The target is a DUF3892 domain-containing protein from Pseudorhodoferax, possibly just one domain of it. The binding site spans several strands and their neighboring loops, and the binder is a 125-residue nanobody.

Target sequence: MAEYRVTALRYVNQELIAVLMGQAAGSGGDWTQEPQEARVPEVVARIEAGDTVRALLRDGSQVDVGPALKVVTDEQGHKTLALDNAPSDCLELSDLERF

Starting nanobody: EVQLVESGGGLVEAGGSLRLSCVASGLDFNYFSMAWFRQVPGQEREFVSHIGMTNTNIYYADSVKGRFTISRDNAKNAMYLQMNELKPDDTAVYYCAAIYPSSSGYETAENYDFWGQGTQVTVSS

Folding the sequences together gives this model.
């Protein structure tokens, strides 16, 4: 199983269409593949294949590895992404960096 | 508390070489892309080179292509610029800068979040 990390999101008309996603080399912040644009269906496919995709949370110069993404179904039956975190965290995917 | 510290500048004859270093502290270095800019007094900062979070996504200004080589060593929180075949037109203060990779404007100085104090490079004819 591989771990991927998302640094930023792209929305068009309030719809998530793409992310910047890289492949982690381990727990320490190194990359085997640095972030590049990936469309939502590609990210969905990696999660459904059993890979882990995590959001990065930036506060200025500091970057934390945040919660995983999960596949969800929108009102029209299309697969998209959300954070897999507790509601008490008060963090939604749309709160992350944009590109 | 972020510090980007440049070193390796100095006076060199035209055709010579210098190697600049930039060491970062207070920054989660592996998550930032890095760049070199340079500035001559009275002019805006000029893009020199950019490197992604690894030794990839490397770009150079046309004026330095083939002469300058950018690299980074994430274990040392450091970035480098090898400058060969130096010309008097390369005389400037060289600045190290860091940007979070959520931006596509790597040549635009205003997009960079963190900056060093600069190191002087002077190329004599």
């Amino acid at each position: 199983m591989a771990e991927y990390r998302v640094t930023a999101l792209r929305y068009v008309n309030q719809e998530l269409i793409a992310v910047l996603m890289g492949q982690a080399a381990g727990s320490g912040g190194d990359w085997t593949q640095e972030p590049q644009e990936a469309r939502v269906p590609e990210v969905v496919a990696r999660i459904e294949a059993g890979d882990t995709v995590r959001a990065l949370l930036r506060d200025g110069s500091q970057v934390d590895v945040g919660p995983a993404l999960k596949v969800v179904t929108d009102e029209q039956g299309h697969k998209t992404l959300a954070l897999d975190n507790a509601p008490s965290d008060c963090l939604e995917l749309s709160d992350l960096e944009r590109f | 508390e972020v510090q980007l510290v440049e070193s390796g500048g100095g006076l060199v004859e035209a055709g010579g070489s210098l190697r600049l270093s930039c060491v970062a502290s207070g920054l989660d270095f592996n998550y930032f892309s890095m760049a070199w800019f340079r500035q001559v007094p009275g002019q805006e900062r000029e893009f020199v080179s950019h490197i992604g979070m690894t030794n990839t996504n490397i770009y150079y200004a046309d004026s330095v292509k083939g002469r300058f080589t950018i690299s980074r060593d994430n274990a040392k929180n450091a970035m480098y610029l090898q400058m060969n075949e130096l010309k008097p037109d390369d005389t400037a203060v060289y600045y190290c800068a860091a940007i979070y990779p959520s931006s596509s404007g790597y040549e635009t100085a205003e997009n960079y979040d963190f900056w060093g104090q600069g190191t002087q490079v002077t190329v004599s004819s």

Numbering is sequential along each chain rather than by an antibody scheme. Substitutions are always in the binder, and target residues are marked as such. All structures and outcomes here are computed predictions, not measurements. Each variant is built on the running best, initially the starting nanobody.

## Variant 1

Binder D28 hydrogen-bonds to the backbone of target S61 and V63, F32 rests on target S61, and S102 grazes target R98 and F99. Is predicted complex formation favored or disfavored by D28H/F32Y/S102P?

Result: Disfavored. Y32 gains a hydrogen bond to target S61, but H28 loses its own, and P102 has no steady partner. Bulkier residues may crowd this stretch.

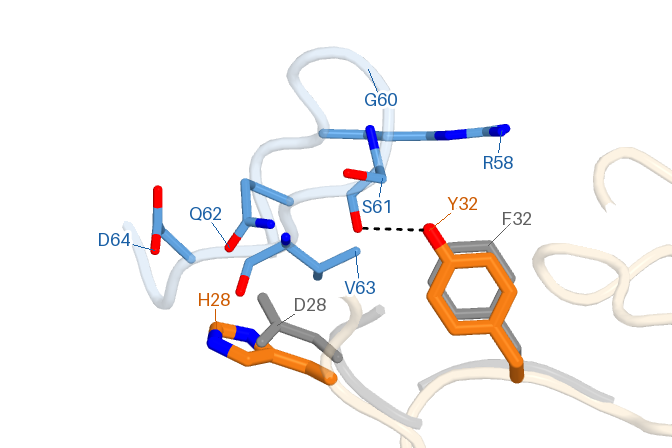
F32Y and D28H near target S61, Q62 and V63, with old side chains gray, new ones orange and target residues blue. These views use one predicted model apiece and draw its polar contacts as dashes; the description keeps to bonds found in a majority of the models.

## Variant 2

Binder Y31 hydrogen-bonds to target R5 and lies against target G29, W31, L56 and V63. T56 hydrogen-bonds to target E34, and S102 is peripheral. Would ordering Y31F/T56R/S102R be expected to give me a better binder?

Result: No, a worse one. F31 keeps the packing, but both hydrogen bonds go. R102 also sits near target R58, where like charges probably repel.

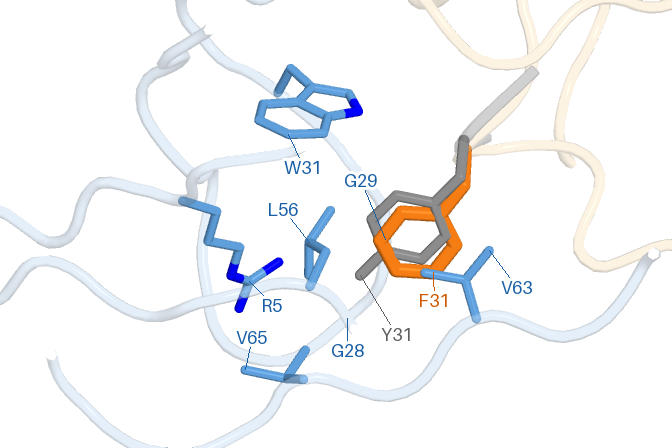
Y31F among target R5, W31, L56 and V63.

## Variant 3

Binder Y100 touches target T7, R58 and E97, hydrogen-bonding to the T7 backbone. F114 lies on target G60 and S61, while S102 makes little contact. Is Y100W/S102F/F114Q predicted to strengthen or weaken binding?

Result: Predicted to weaken it. W100 reaches target V63 and F102 meets target F99, but the hydrogen bond and the contacts at 114 vanish. Those losses may outweigh the extra packing.

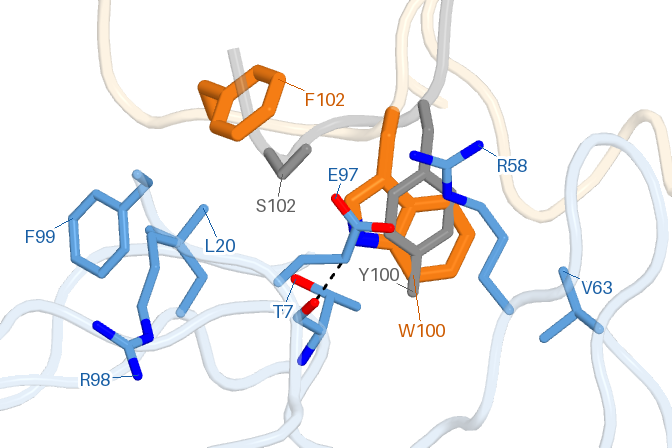
Y100W and S102F with target T7, R58, V63, E97 and F99.

## Variant 4

Binder D28 bonds to the target backbone, while T54 and T56 hydrogen-bond to target E34. True or false: D28E/T54N/T56F would outperform the running best in predicted binding.

Result: False, it falls far short. E28 loses the bond to target V63, and neither new side chain at 54 or 56 bonds to target E34. Stripping partners from a carboxylate is probably costly.

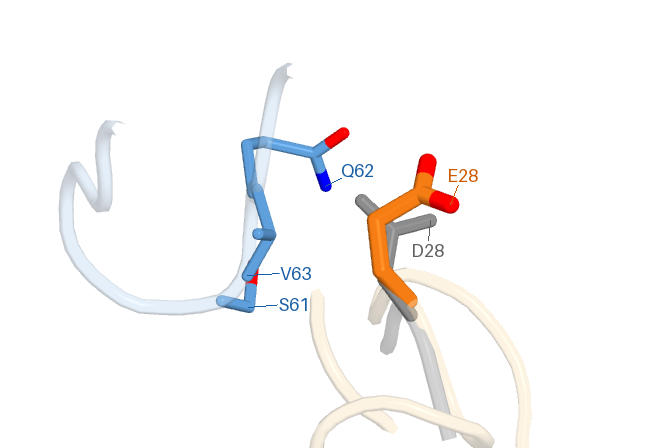
D28E beside target S61, Q62 and V63.

## Variant 5

Binder L27 touches target S61, T54 bonds to target E34, and Y100 lies against target R58. Is L27G/T54A/Y100R better, worse or the same for predicted binding?

Result: Much worse. No reliable binding pose emerges. Placing arginine near target R58 is one suspect, but the three effects cannot be separated.

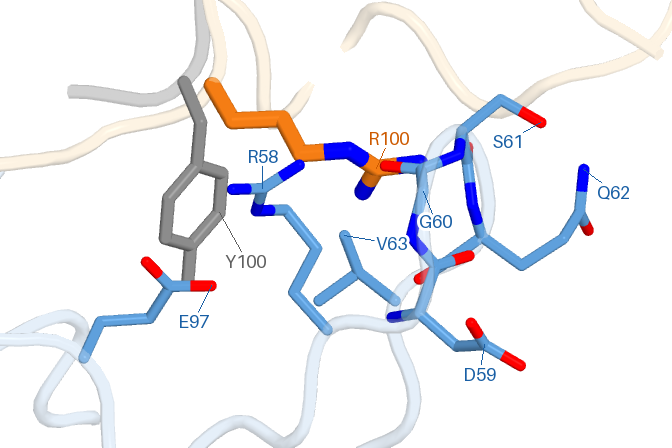
Y100R overlaid on the earlier design's pose, near target R58, V63 and E97.

## Variant 6

Binder F32 contacts target S61, and D113 forms a salt bridge with target R58. What does F32L/D113S do to predicted binding?

Result: It weakens it. The nanobody docks differently, with neither new residue in steady contact. The ring, the charge or both may help set its orientation.

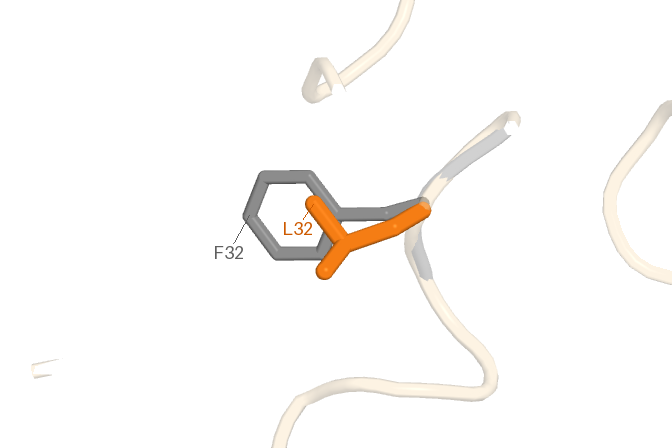
F32L, with the old binder overlaid on the new pose and no target residue close enough to draw.

## Variant 7

Binder F32 rests on target S61, and N57 hydrogen-bonds to target E34. Does the prediction favor or disfavor complex formation with F32A/N57L?

Result: Strongly disfavored. The model finds no convincing pose. Alanine removes the ring and leucine's side chain cannot hydrogen-bond, so two supports may go at once.

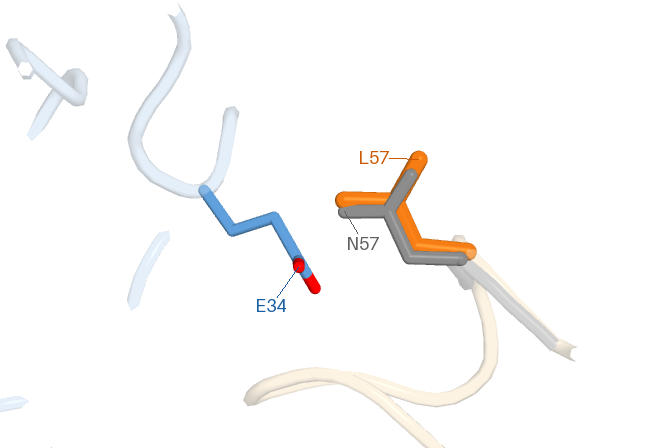
N57L overlaid on the earlier design's pose, beside target E34.

## Variant 8

Binder M53 lies against target W31, E34 and P35. T54 touches target W31 and bonds to target E34. Would ordering M53F/T54S give me a better predicted binder?

Result: No, a worse one. F53 keeps the same partners and S54 keeps the hydrogen bonds, but S54 loses target W31. Threonine's methyl group may matter, or phenylalanine may fit less well.

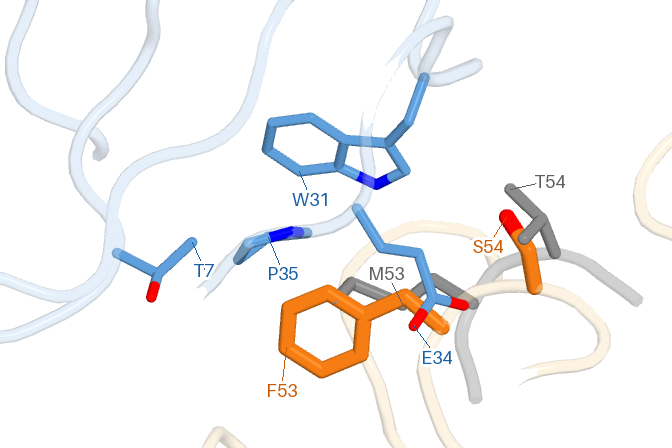
M53F and T54S with target W31, E34 and P35.

## Variant 9

Binder G52 only brushes target E34, and P101 grazes target T7 and L20. Is G52L/P101V predicted to strengthen or weaken binding?

Result: Predicted to strengthen it, so this becomes the running best. L52 settles against target E34, and V101 against target F99. Closer nonpolar packing is a plausible reason, though neither substitution is tested alone.

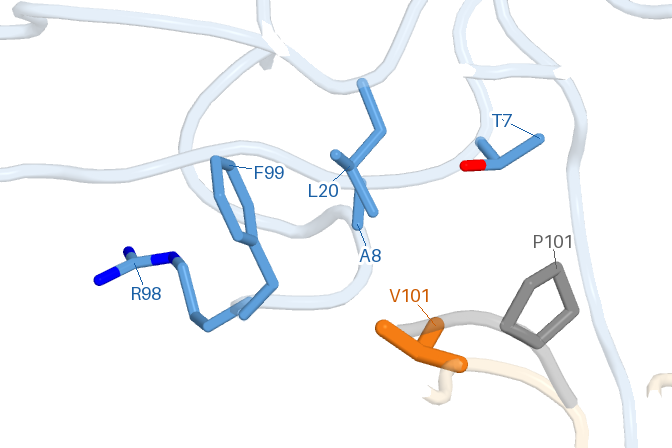
P101V near target T7, A8, L20 and F99.

## Variant 10

Binder D28 bonds to the backbone of target S61 and V63, and L52 touches target E34. Y100 contacts target T7, R58, V63 and E97. True or false: D28S/L52G/Y100F would outperform the running best in the model.

Result: True, and all three carry forward, restoring glycine at 52. S28 keeps the backbone bonds in a smaller, uncharged residue. F100 keeps the packing without the hydrogen bond to target T7, suggesting that the ring matters more than the hydroxyl.

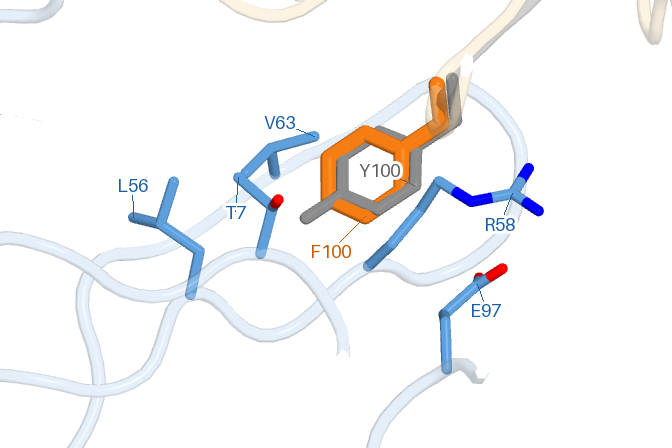
Y100F among target T7, R58, V63 and E97.

## Variant 11

Binder S33 and I58 have no steady target partners, and F114 lies on target G60 and S61. Is S33Y/I58T/F114Y predicted to bind better, worse or the same?

Result: Better, making it the running best. Y114 adds a hydrogen bond to the backbone of target S61, which may explain the gain. Y33 just brushes target E34 and P35, T58 has no steady contact, and binder T56 loses its bond to target E34.

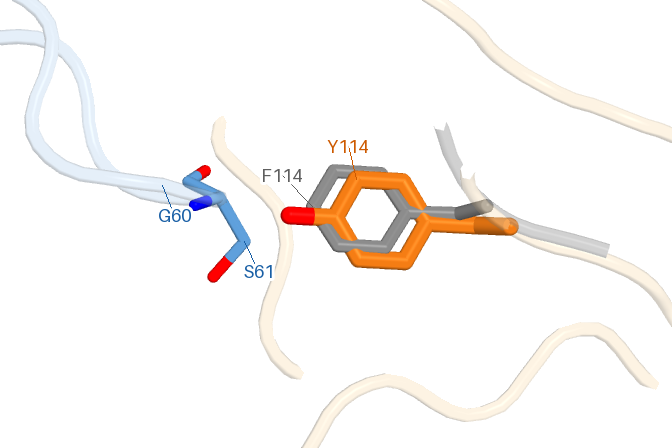
F114Y beside target G60 and S61.

## Variant 12

Binder N30 makes a backbone hydrogen bond with target W31, V101 touches target A8 and F99, and Y114 bonds to target S61. What does N30D/V101I/Y114F do to predicted binding?

Result: It weakens it sharply. Binder D30 sits near target D30, I101 shifts to target T7, W31 and P35, and F114 lacks the hydrogen bond. Charge repulsion and the lost bond could both contribute.

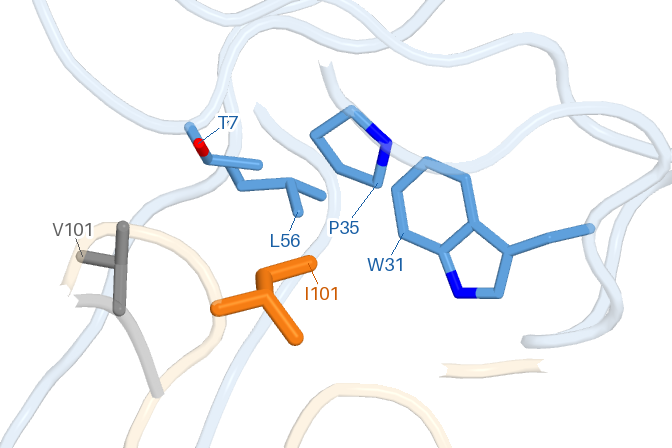
V101I, with the old binder overlaid on the new pose, near target T7, W31 and P35.

## Variant 13

Binder Y31 contacts target R5, W31, L56 and V63, F32 touches target S61, and N57 bonds to target E34. Is modelled complex formation favored or disfavored by Y31G/F32M/N57D?

Result: Strongly disfavored, with no dependable pose. Two aromatic rings are gone, and D57 would probably repel target E34.

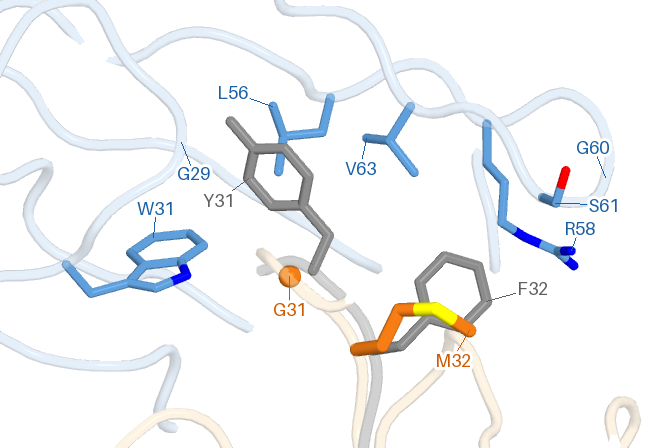
Y31G and F32M overlaid on the earlier design's pose, near target W31, L56, S61 and V63.

## Variant 14

Binder N30 bonds through its backbone to target W31, and G52 grazes target E34. Should I expect a better binder from ordering N30Y/G52S?

Result: No, a much worse one is predicted. Y30 meets target G29 and D30, and S52 bonds to target E34, but binder M53 and N57 each lose an interaction with that glutamate. The new bond may disturb its neighbors, though the contacts hardly explain so large a drop.

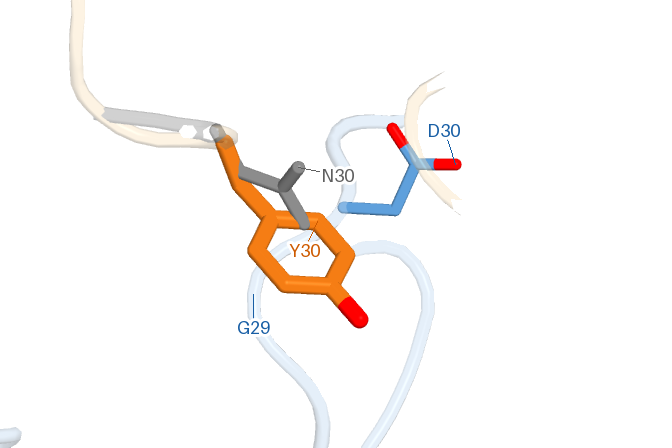
N30Y beside target G29 and D30.

## Variant 15

Binder L27 touches target S61, Y31 covers target W31, L56 and V63, and S103 rests on target F99. Is L27S/Y31T/S103R predicted to strengthen or weaken binding?

Result: Predicted to weaken it greatly. The placement on the target becomes uncertain. Threonine is probably too small to replace the tyrosine, though the other substitutions may contribute.

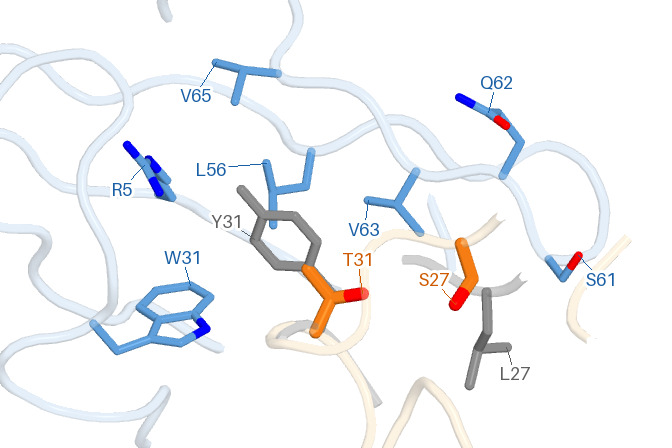
Y31T and L27S near target R5, W31, L56, S61 and V63.

## Variant 16

Binder L27 contacts target S61, Y31 contacts target R5, W31, L56 and V63, and Y33 skims target E34 and P35. True or false: L27I/Y31K/Y33N would beat the running best in predicted binding.

Result: False, by a wide margin. No trustworthy pose is found. Lysine would bring positive charge to a largely nonpolar patch beside target R5, a likely mismatch.

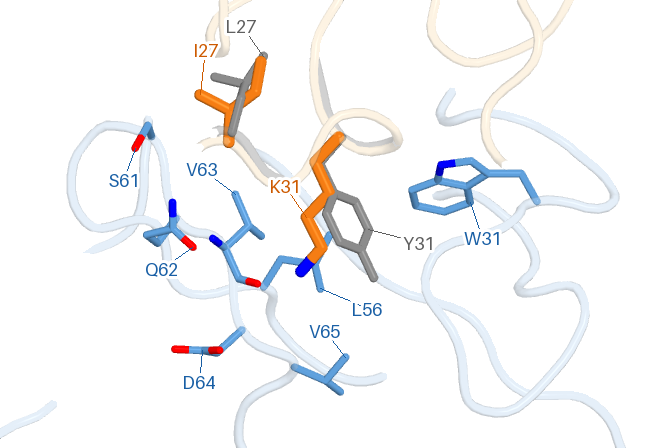
Y31K and L27I overlaid on the earlier design's pose, near target W31, L56, S61 and V63.

## What this target wants

The overall best is variant 11, carrying D28S/S33Y/I58T/Y100F/P101V/F114Y. It has a confidently modelled interface and is predicted to bind far better than the start.

Final nanobody: EVQLVESGGGLVEAGGSLRLSCVASGLSFNYFYMAWFRQVPGQEREFVSHIGMTNTNTYYADSVKGRFTISRDNAKNAMYLQMNELKPDDTAVYYCAAIFVSSSGYETAENYDYWGQGTQVTVSS

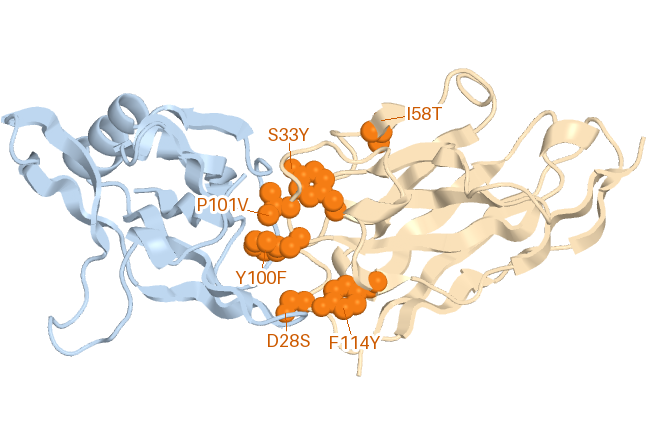
The final complex, with the target pale blue, the binder pale orange and side chains that differ from the start as orange spheres.

Every variant changes several residues, so these preferences are inferences. In CDR1, the predictions favor tyrosine at 31, covering target W31, L56 and V63 while bonding to target R5. They also favor a small polar residue at 28 along the target's S61 to V63 backbone, with L27, N30 and F32 retained.

In CDR2, they favor M53 against target W31 and P35, with neutral hydrogen-bond donors T54 and N57 around target E34. In CDR3, they favor phenylalanine at 100 against target R58 and V63, valine at 101 against target A8 and F99, and tyrosine at 114 bonding to target S61.

The predictions argue against positive charge near target R5 or R58, negative charge near target D30 or E34, larger residues at binder position 28, and losing the aromatic rings at binder positions 31 and 32.